# Mutating a minibinder against a metallopeptidase domain

The target was a metallopeptidase domain-containing protein from unclassified Elusimicrobiota.

Target sequence: MEDILSFIKATAKERGDELKKIARLRPGALERQGAFLEYMVALETLPKLVWDDIASSRLTYEFYDSRNDVITMDRQLAPASKELLAAILLHSLRHYFAVSRKEPRARGDEGQHDAFEAQAIFWTVIRTEQAGLLNRHHDALASAYARGALPELMERFKDGWLW

Starting binder sequence: MKEKAKALFERAEQLFDELIEAHKGDKDDVFYLEALRYKMKHFYRENADDPERVARQLTYLIAMLKAIQRGSGENSLLAVLEA

Here is the predicted structure of the unmutated complex.
């Protein structure tokens, strides 16, 4: 877990201008994400971070439990690349940030949108050329963000198909 | 509409079988596909009384699975927007 956090911090510190550039691709995205991008530099506050088997009934690779202040990453993800693990963890960190900072948008579809948006921005900067369905999924998510299609994609997958 | 939704579910199940077999050498790909299949089964069971919604959502999923099967990588999620 520490290697993934170090990668996120290094990216935010060394490639912060690239992250902001990608955020400027869509109206309002830098306003929604700017404070989170600054938070990524140091990660001065964190929830509890655990590897565990996520029961298939949760239908996800990770989740943030705001009641217990815990992010769980599925243990089966451990062989994935550092880039993929960082992007997946970042989605939950964005939820944690919104909740801990009491953002008006923290809950429901707005919170989920902002988490996918942050994930898409991050992936655009750190992506690598590699095979695999998780990699292709993140490429498509980044592409949807760049096209302004993220809200429509979320509406189409409102019942939980989008990871 | 119930029969259409059931037919789409069975078609999606067949696509998952084909994709999991085609990707069986990659544990991460199998995990991705199995998680998505499980999500489909859960949705189908939980929404049995709304077959129009089920059919619509399974149509989107099938478009995504076909894109994965064709190997057009970065279009898998985006194929839904064209359906």
């Amino acid at each position: 877990m520490e290697d993934i956090l170090s990668f996120i911090k290094a990216t935010a510190k060394e490639r912060g201008d690239e992250l902001k550039k990608i955020a400027r691709l869509r109206p309002g995205a830098l306003e929604r994400q700017g404070a989170f991008l600054e938070y990524m530099v140091a990660l001065e506050t964190l929830p509890k971070l655990v590897w565990d088997d996520i029961a298939s009934s949760r239908l996800t690779y990770e989740f943030y439990d705001s009641r217990n202040d815990v992010i769980t990453m599925d243990r089966q993800l451990a062989p994935a690349s550092k880039e993929l693990l960082a992007a997946i963890l970042l989605h939950s960190l964005r939820h944690y940030f919104a909740v801990s900072r009491k953002e008006p948008r923290a809950r429901g579809d707005e919170g989920q949108h902002d988490a996918f948006e942050a994930q898409a921005i991050f992936w655009t900067v750190i992506r690598t050329e590699q095979a695999g369905l998780l990699n292709r999924h993140h490429d498509a998510l980044a592409s949807a963000y760049a096209r302004g299609a993220l809200p429509e994609l979320m509406e189409r997958f409102k019942d939980g198909w989008l990871w | 509409m119930k029969e259409k939704a059931k037919a789409l579910f069975e078609r999606a199940e067949q696509l998952f079988d084909e994709l999991i077999e085609a990707h069986k050498g990659d544990k991460d790909d199998v995990f991705y596909l199995e998680a998505l299949r499980y999500k489909m089964k859960h949705f189908y069971r939980e929404n049995a009384d709304d077959p129009e919604r089920v059919a619509r959502q399974l149509t989107y999923l099938i478009a995504m699975l076909k894109a994965i099967q064709r190997g057009s990588g970065e279009n898998s999620l985006l194929a839904v927007l064209e359906a």

All structures and effects on binding described here were predicted by computer, and none was measured.

1. The first mutant carried I68Q, in helix 3 of the binder, where the isoleucine lay against target L133. Predicted binding was weaker than for the starting design, which remained the reference, meaning the best design so far and the parent of the next mutant. Q68 still reached L133, but a polar amide was probably a poorer partner for a leucine. Contacts gained by binder Q57 and Y60 did not make up the difference.

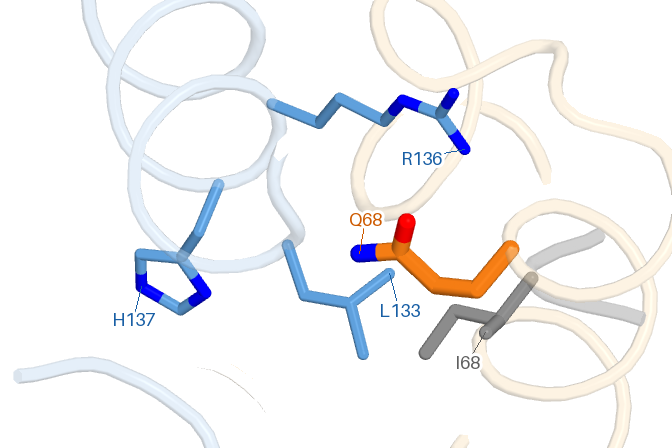
I68Q beside target L133, R136 and H137, with the old side chain in gray, the new one in orange and target residues in blue. Only one of the repeated predictions is pictured each time, with dashes for its possible hydrogen bonds; the discussion ignores those that don't recur across predictions.

2. Q57I replaced a helix 3 glutamine that rested on target W161 and hydrogen-bonded to it and to the backbone of R156. Predicted affinity was essentially unchanged, and the mutation was not kept. I57 gave up the hydrogen bonds but stayed against W161, while binder Y60 picked up target F157. Nonpolar packing and small adjustments elsewhere may have offset the lost polar contacts.

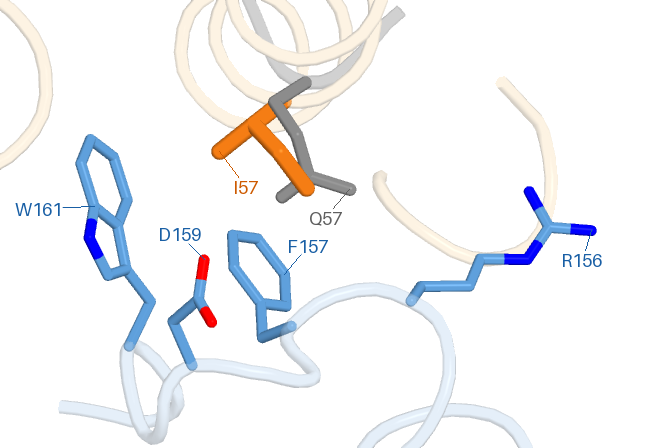
Q57I with target R156, F157, D159 and W161.

3. A67Y put a large aromatic ring in helix 3, in place of an alanine that only grazed target R136. The mutant was a poorer predicted binder and was set aside. Y67 found no stable partner on the target, so its bulk added nothing to the interface. The contacts did not explain why the prediction actually fell.

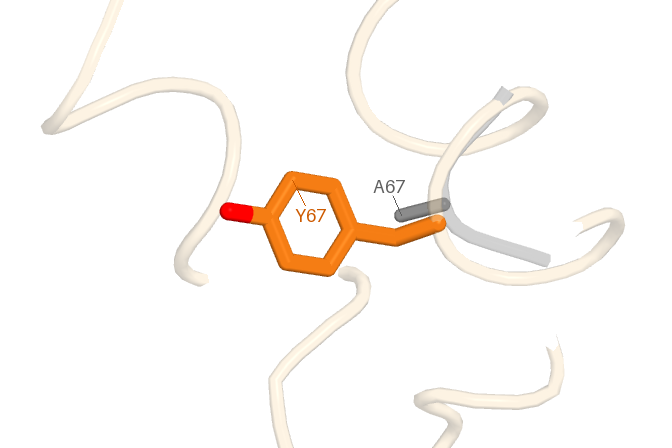
A67Y, with no target residue near enough to be drawn.

4. Y32Q changed a helix 2 tyrosine that sat among target Y61, L133, L134, H137 and W163 and hydrogen-bonded to H137. Predicted affinity decreased sharply, and the starting design stayed the reference. The mutant could not be placed on the target with confidence. Glutamine can form hydrogen bonds too, so the likely loss was the broad ring that fitted between these aromatic and aliphatic side chains.

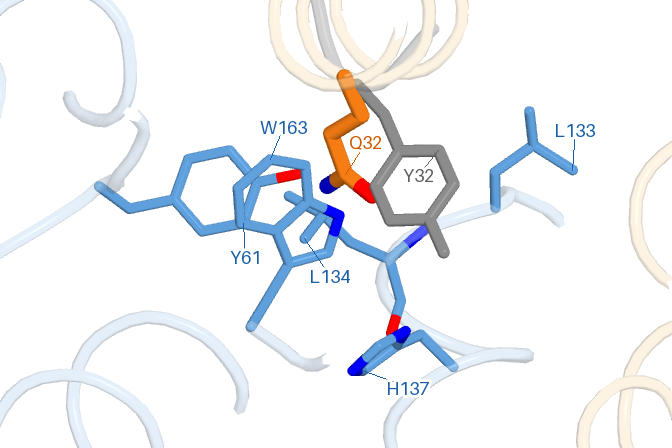
Y32Q laid onto the earlier design's pose, with target Y61, L133, L134, H137 and W163.

5. The next mutant was M40F+G73I+L81E. M40 in helix 2 had leaned on target W161, G73 in a loop had brushed R136, and L81 in helix 4 had packed against E152 and L153. Predicted binding was much weaker, and the set was dropped. The binder shifted on the target: F40 met L59 and L162, I73 met L133, R136 and H137, and E81 had no lasting contact. Binder F31 and Y32 both left target Y61. A carboxylate near target E152 was plausibly unfavorable, although either bulky substitution could also have displaced the binder.

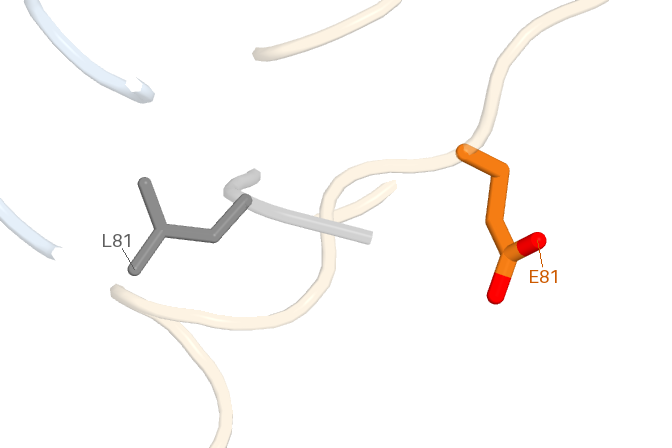
L81E, with the old binder laid onto the new pose and no target residue near enough to be drawn.

6. In L36R+K39G+A83V, the first two mutations fell in helix 2. L36 had rested on target W163, while K39 had lain against L59, W161 and W163 and hydrogen-bonded to the backbone of L59 and G160. The terminal A83 had barely reached R156. Predicted affinity increased, and this mutant became the reference. R36 packed on target Y61 and hydrogen-bonded to it and to the backbone of L162 and W163, whereas G39 and V83 made only marginal contact. Arginine's long reach and hydrogen-bond donors seemed to suit the end of the target chain, and removing the lysine may have made room for it. No mutation was tested alone, so the gain belonged to the set.

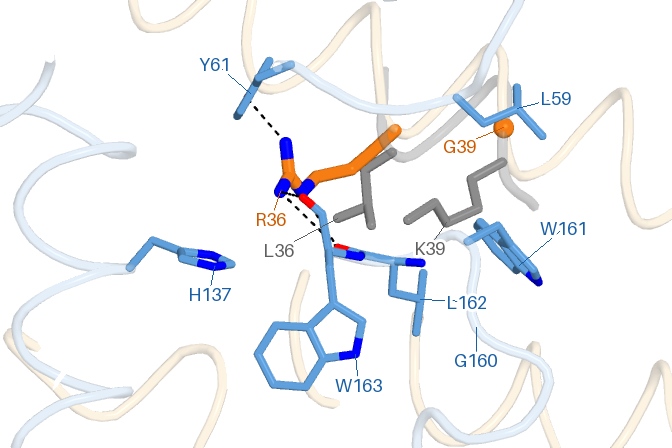
K39G and L36R with target L59, Y61, G160, W161, L162 and W163.

7. F31I+A35I+L81Q altered both helix 2 and helix 4. F31 had been surrounded by target A55, Y61, D74, Q76 and L77, A35 had just touched A55 and Y61, and L81 had covered E152 and L153. This was a far poorer predicted binder than the reference and was discarded. No reliable binding geometry emerged. Losing the ring at 31 or the nonpolar side chain at 81 could have been responsible, as could the branched isoleucine at 35.

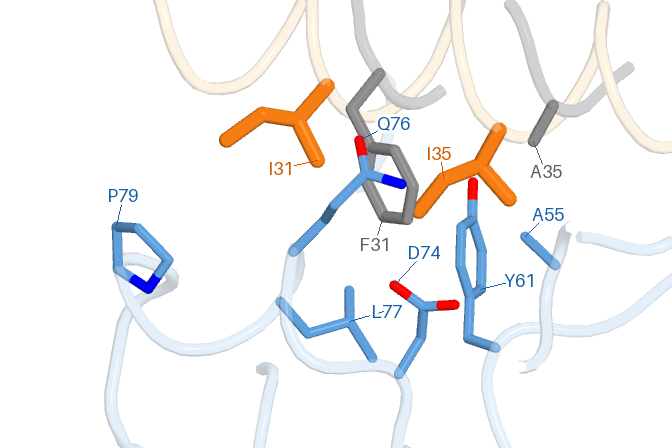
F31I and A35I with target A55, Y61, D74, Q76 and L77.

8. G71Q added a side chain in the loop after helix 3, where the glycine had been in slight contact with target R136. Predicted binding weakened, so the glycine stayed. Q71 did no more than skim R136, and the contacts offered no explanation. One possibility was that the loop needed backbone angles that glycine adopts more easily than other residues.

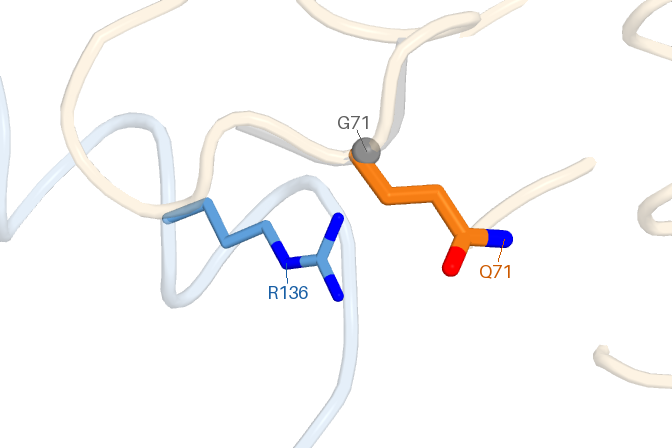
G71Q next to target R136.

9. Y38T shortened a helix 2 residue that had packed on target S56 and L59 and hydrogen-bonded to the S56 backbone. The mutant was about as good a predicted binder as the reference, which was retained. T38 kept only the packing on S56. The tyrosine's other contacts apparently contributed little, a reminder that a hydrogen bond in a model need not be an important one.

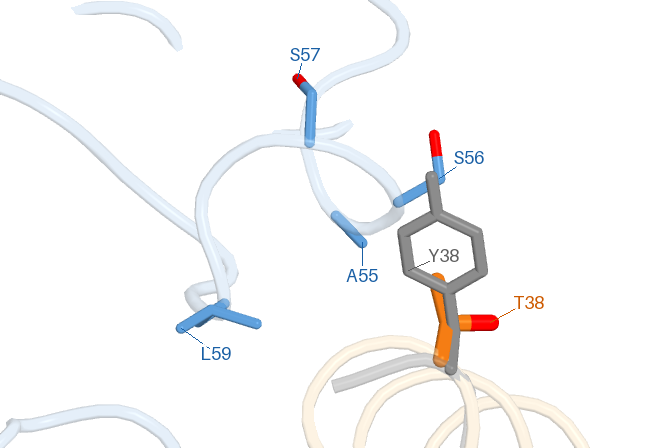
Y38T with target A55, S56, S57 and L59.

10. F31D+Q57N+L77Y made a change in each of helices 2, 3 and 4. Binder F31 had occupied the site around target Y61, Q76 and L77, and Q57 had touched D159 in this reference. Binder L77 had nestled among target H137, A140, L153 and F157. There was a large decrease in predicted affinity, and none of the mutations was carried forward. The placement of the binder became uncertain. An aspartate at 31 would have faced target D74, and a tyrosine at 77 may have been too large for its pocket, but these effects could not be separated.

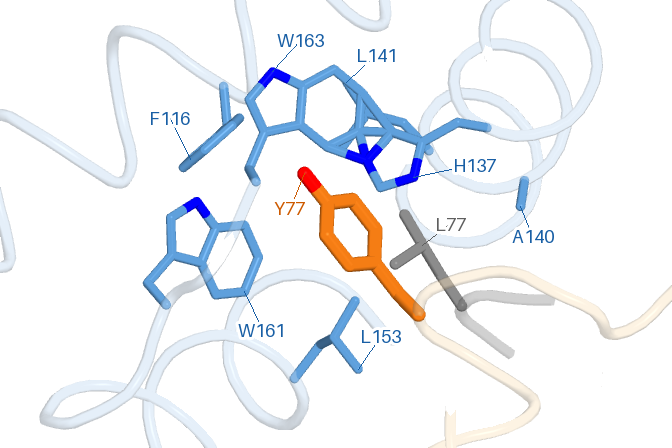
L77Y with target H137, A140, L141, L153, W161 and W163.

11. The mutations in D29W+G39D+L61Y all enlarged their residues. In helix 2, D29 had packed on target L133 and hydrogen-bonded to its backbone, and G39 had lightly touched L59 and W161. In helix 3, L61 had rested on W161 and L162. Predicted binding was far weaker, leaving the reference as it was. Without a trustworthy model of the complex, the cause remained open. The aromatic rings may have crowded existing contacts, and D39 would have brought a negative charge toward target D159.

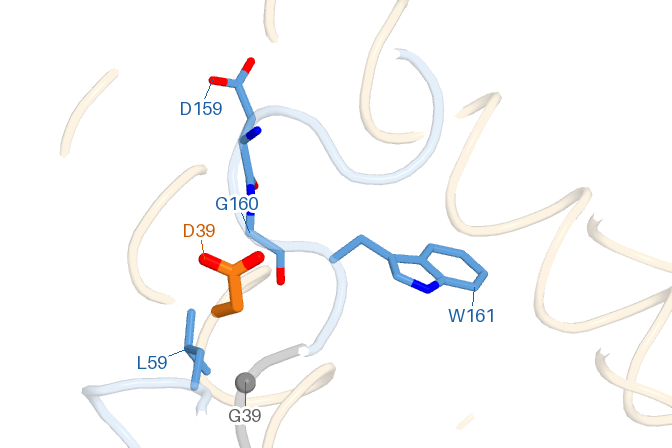
G39D with target L59, D159, G160 and W161.

12. A35L lengthened the helix 2 alanine that had only just reached target A55 and Y61. Predicted binding was stronger, and this mutant took over as the reference. L35 packed against A55, L59, T60 and Y61, probably filling a largely nonpolar space that alanine had left open. Binder Y38 lost its hydrogen bond to target S56, a bond that mutant 9 had suggested was dispensable. Isoleucine at 35 had been part of the much poorer predicted binder in mutant 7, but the accompanying mutations prevented a fair comparison with leucine.

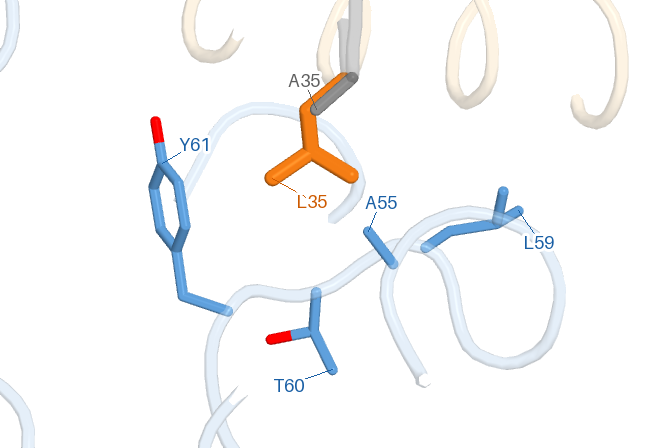
A35L with target A55, L59, T60 and Y61.

13. D29Q+F31Y+L78Y came next. D29 had hydrogen-bonded to the backbone of target L133, F31 had sat in its site near D74 and Q76, and L78 in helix 4 had lain against A144. Predicted affinity dropped steeply, and the set was rejected. No dependable pose was found. Even an added hydroxyl may have been too much for a close-fitting site at 31. Every mutant that replaced F31 had lost its pose, although each also carried other mutations.

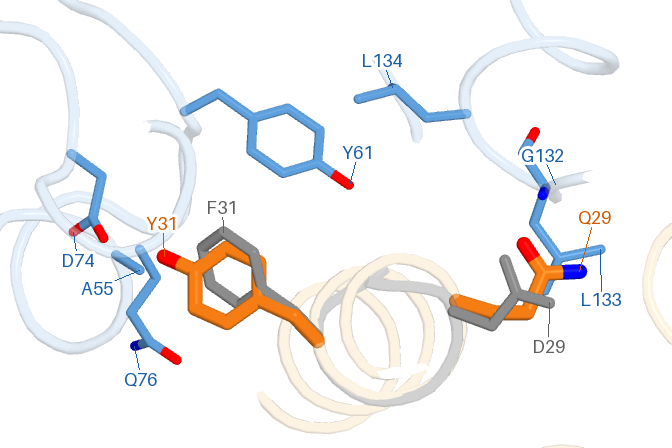
F31Y and D29Q laid onto the earlier design's pose, with target Y61, D74, Q76, G132 and L133.

14. F43A removed a helix 2 ring that had lain across target D159 and W161. Predicted binding stayed about level, and the reference kept its phenylalanine. A43 still touched W161, and binder Q57 and L58 gained contacts with that tryptophan, while R36 lost its hydrogen bond to target Y61. Neighboring residues seemed able to cover W161 when the ring was gone.

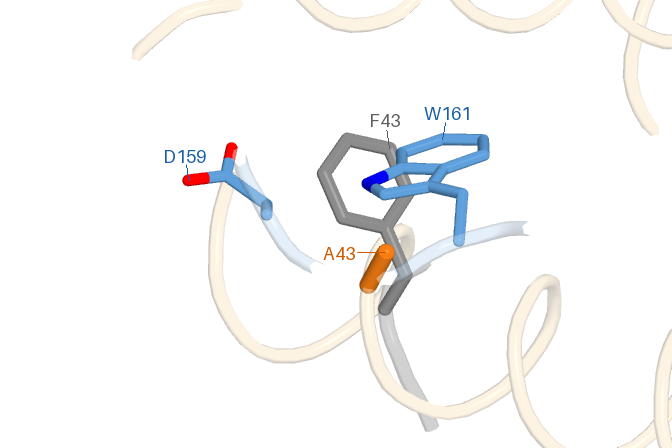
F43A with target D159 and W161.

15. E46K reversed the charge of a helix 2 residue that had no consistent contact with the target. It made no appreciable difference to predicted affinity and was not adopted. K46 also stayed clear of the target, which probably left its charge with little influence on the interface.

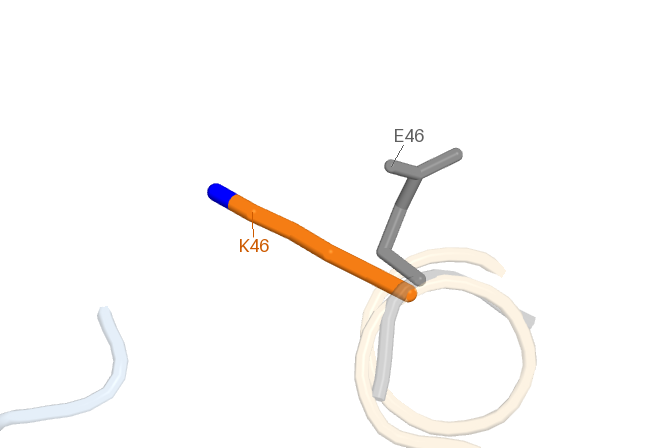
E46K, with no target residue close enough to appear.

16. F43Y+Q57I+V83Y changed residues facing the last stretch of the target chain. F43 had packed on D159 and W161, Q57 had hydrogen-bonded to the R156 backbone, and V83 had bonded to R156 through its own backbone. The result was a much poorer predicted binder, which was not kept. Y43 added a hydrogen bond to D159 and I57 packed on W161, but both residues 57 and 83 lost their bonds to R156, and binder R36 lost its bond to target Y61. Q57I alone had been neutral in the starting design, so the tyrosines or the combined losses were likelier causes.

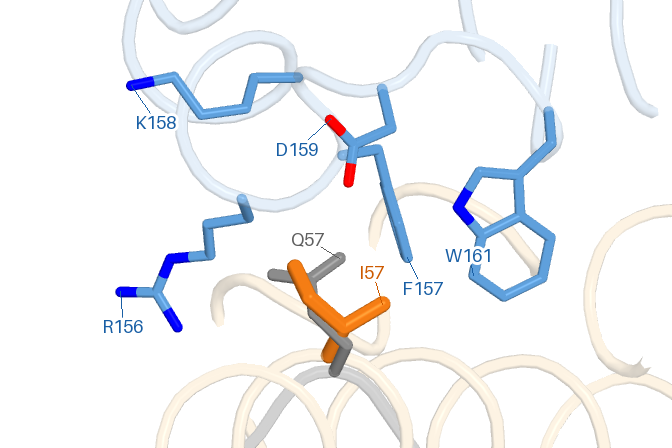
Q57I with target R156, F157, K158, D159 and W161.

17. L35N+R36A+G39K changed the middle of helix 2. L35 had packed on target A55, L59, T60 and Y61, R36 had hydrogen-bonded to Y61 and the backbone of L162 and W163, and G39 had hardly touched L59 and W161. Predicted affinity decreased, and the reference stood. N35 retained only Y61, and A36 made no steady contact. The restored K39 packed on L59 and W161 and hydrogen-bonded to the backbone of L59 and W163, but this apparently could not replace what leucine and arginine had supplied together.

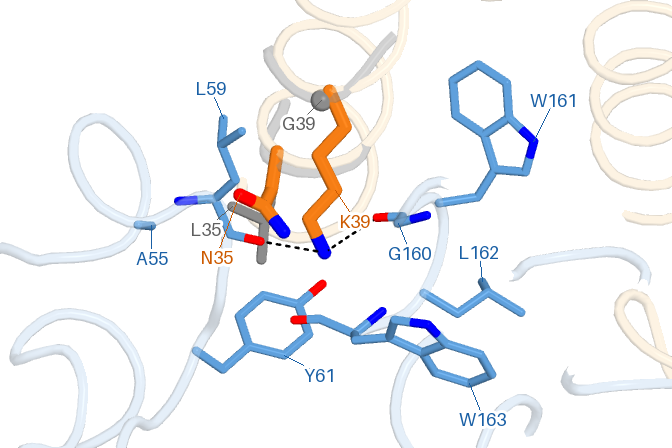
G39K and L35N with target A55, L59, Y61, W161, L162 and W163.

The best design was mutant 12, which carried A35L+L36R+K39G+A83V relative to the start. Its predicted binding was much stronger than that of the starting design, and its interface was modelled with confidence.

Final binder sequence: MKEKAKALFERAEQLFDELIEAHKGDKDDVFYLELRRYGMKHFYRENADDPERVARQLTYLIAMLKAIQRGSGENSLLAVLEV

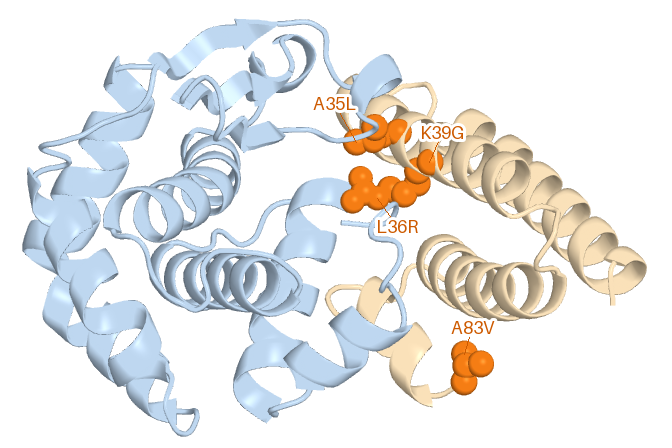
The whole final complex, with the target in pale blue, the binder in pale orange and the side chains that differ from the start as orange spheres.

The predictions favored a binder whose helix 2 carried the core of the interface. The clearest evidence, from single mutations, supported the aromatic Y32 against target L133, L134 and H137, a leucine at 35 against A55, L59, T60 and Y61, and, in helix 3, the nonpolar I68 beside L133. Arginine at 36, hydrogen-bonding to the end of the target chain, was favored in combination with G39 and V83. Evidence from combined mutations also supported keeping F31 near target Y61 and Q76, D29 at the L133 backbone, L61 on W161 and L162, and the helix 4 leucines 77, 78 and 81 against the target surface from H137 to L153. Binder positions 38, 43, 46 and 57 tolerated the single substitutions tried, without gain.

The predictions argued against glutamine in place of Y32 or I68, and against enlarging A67 or G71 near target R136. More tentatively, they disfavored acidic side chains facing target D74, E152 or D159, and bulky rings where a leucine already fitted. They favored filling open nonpolar space while preserving the aromatic anchors of helix 2.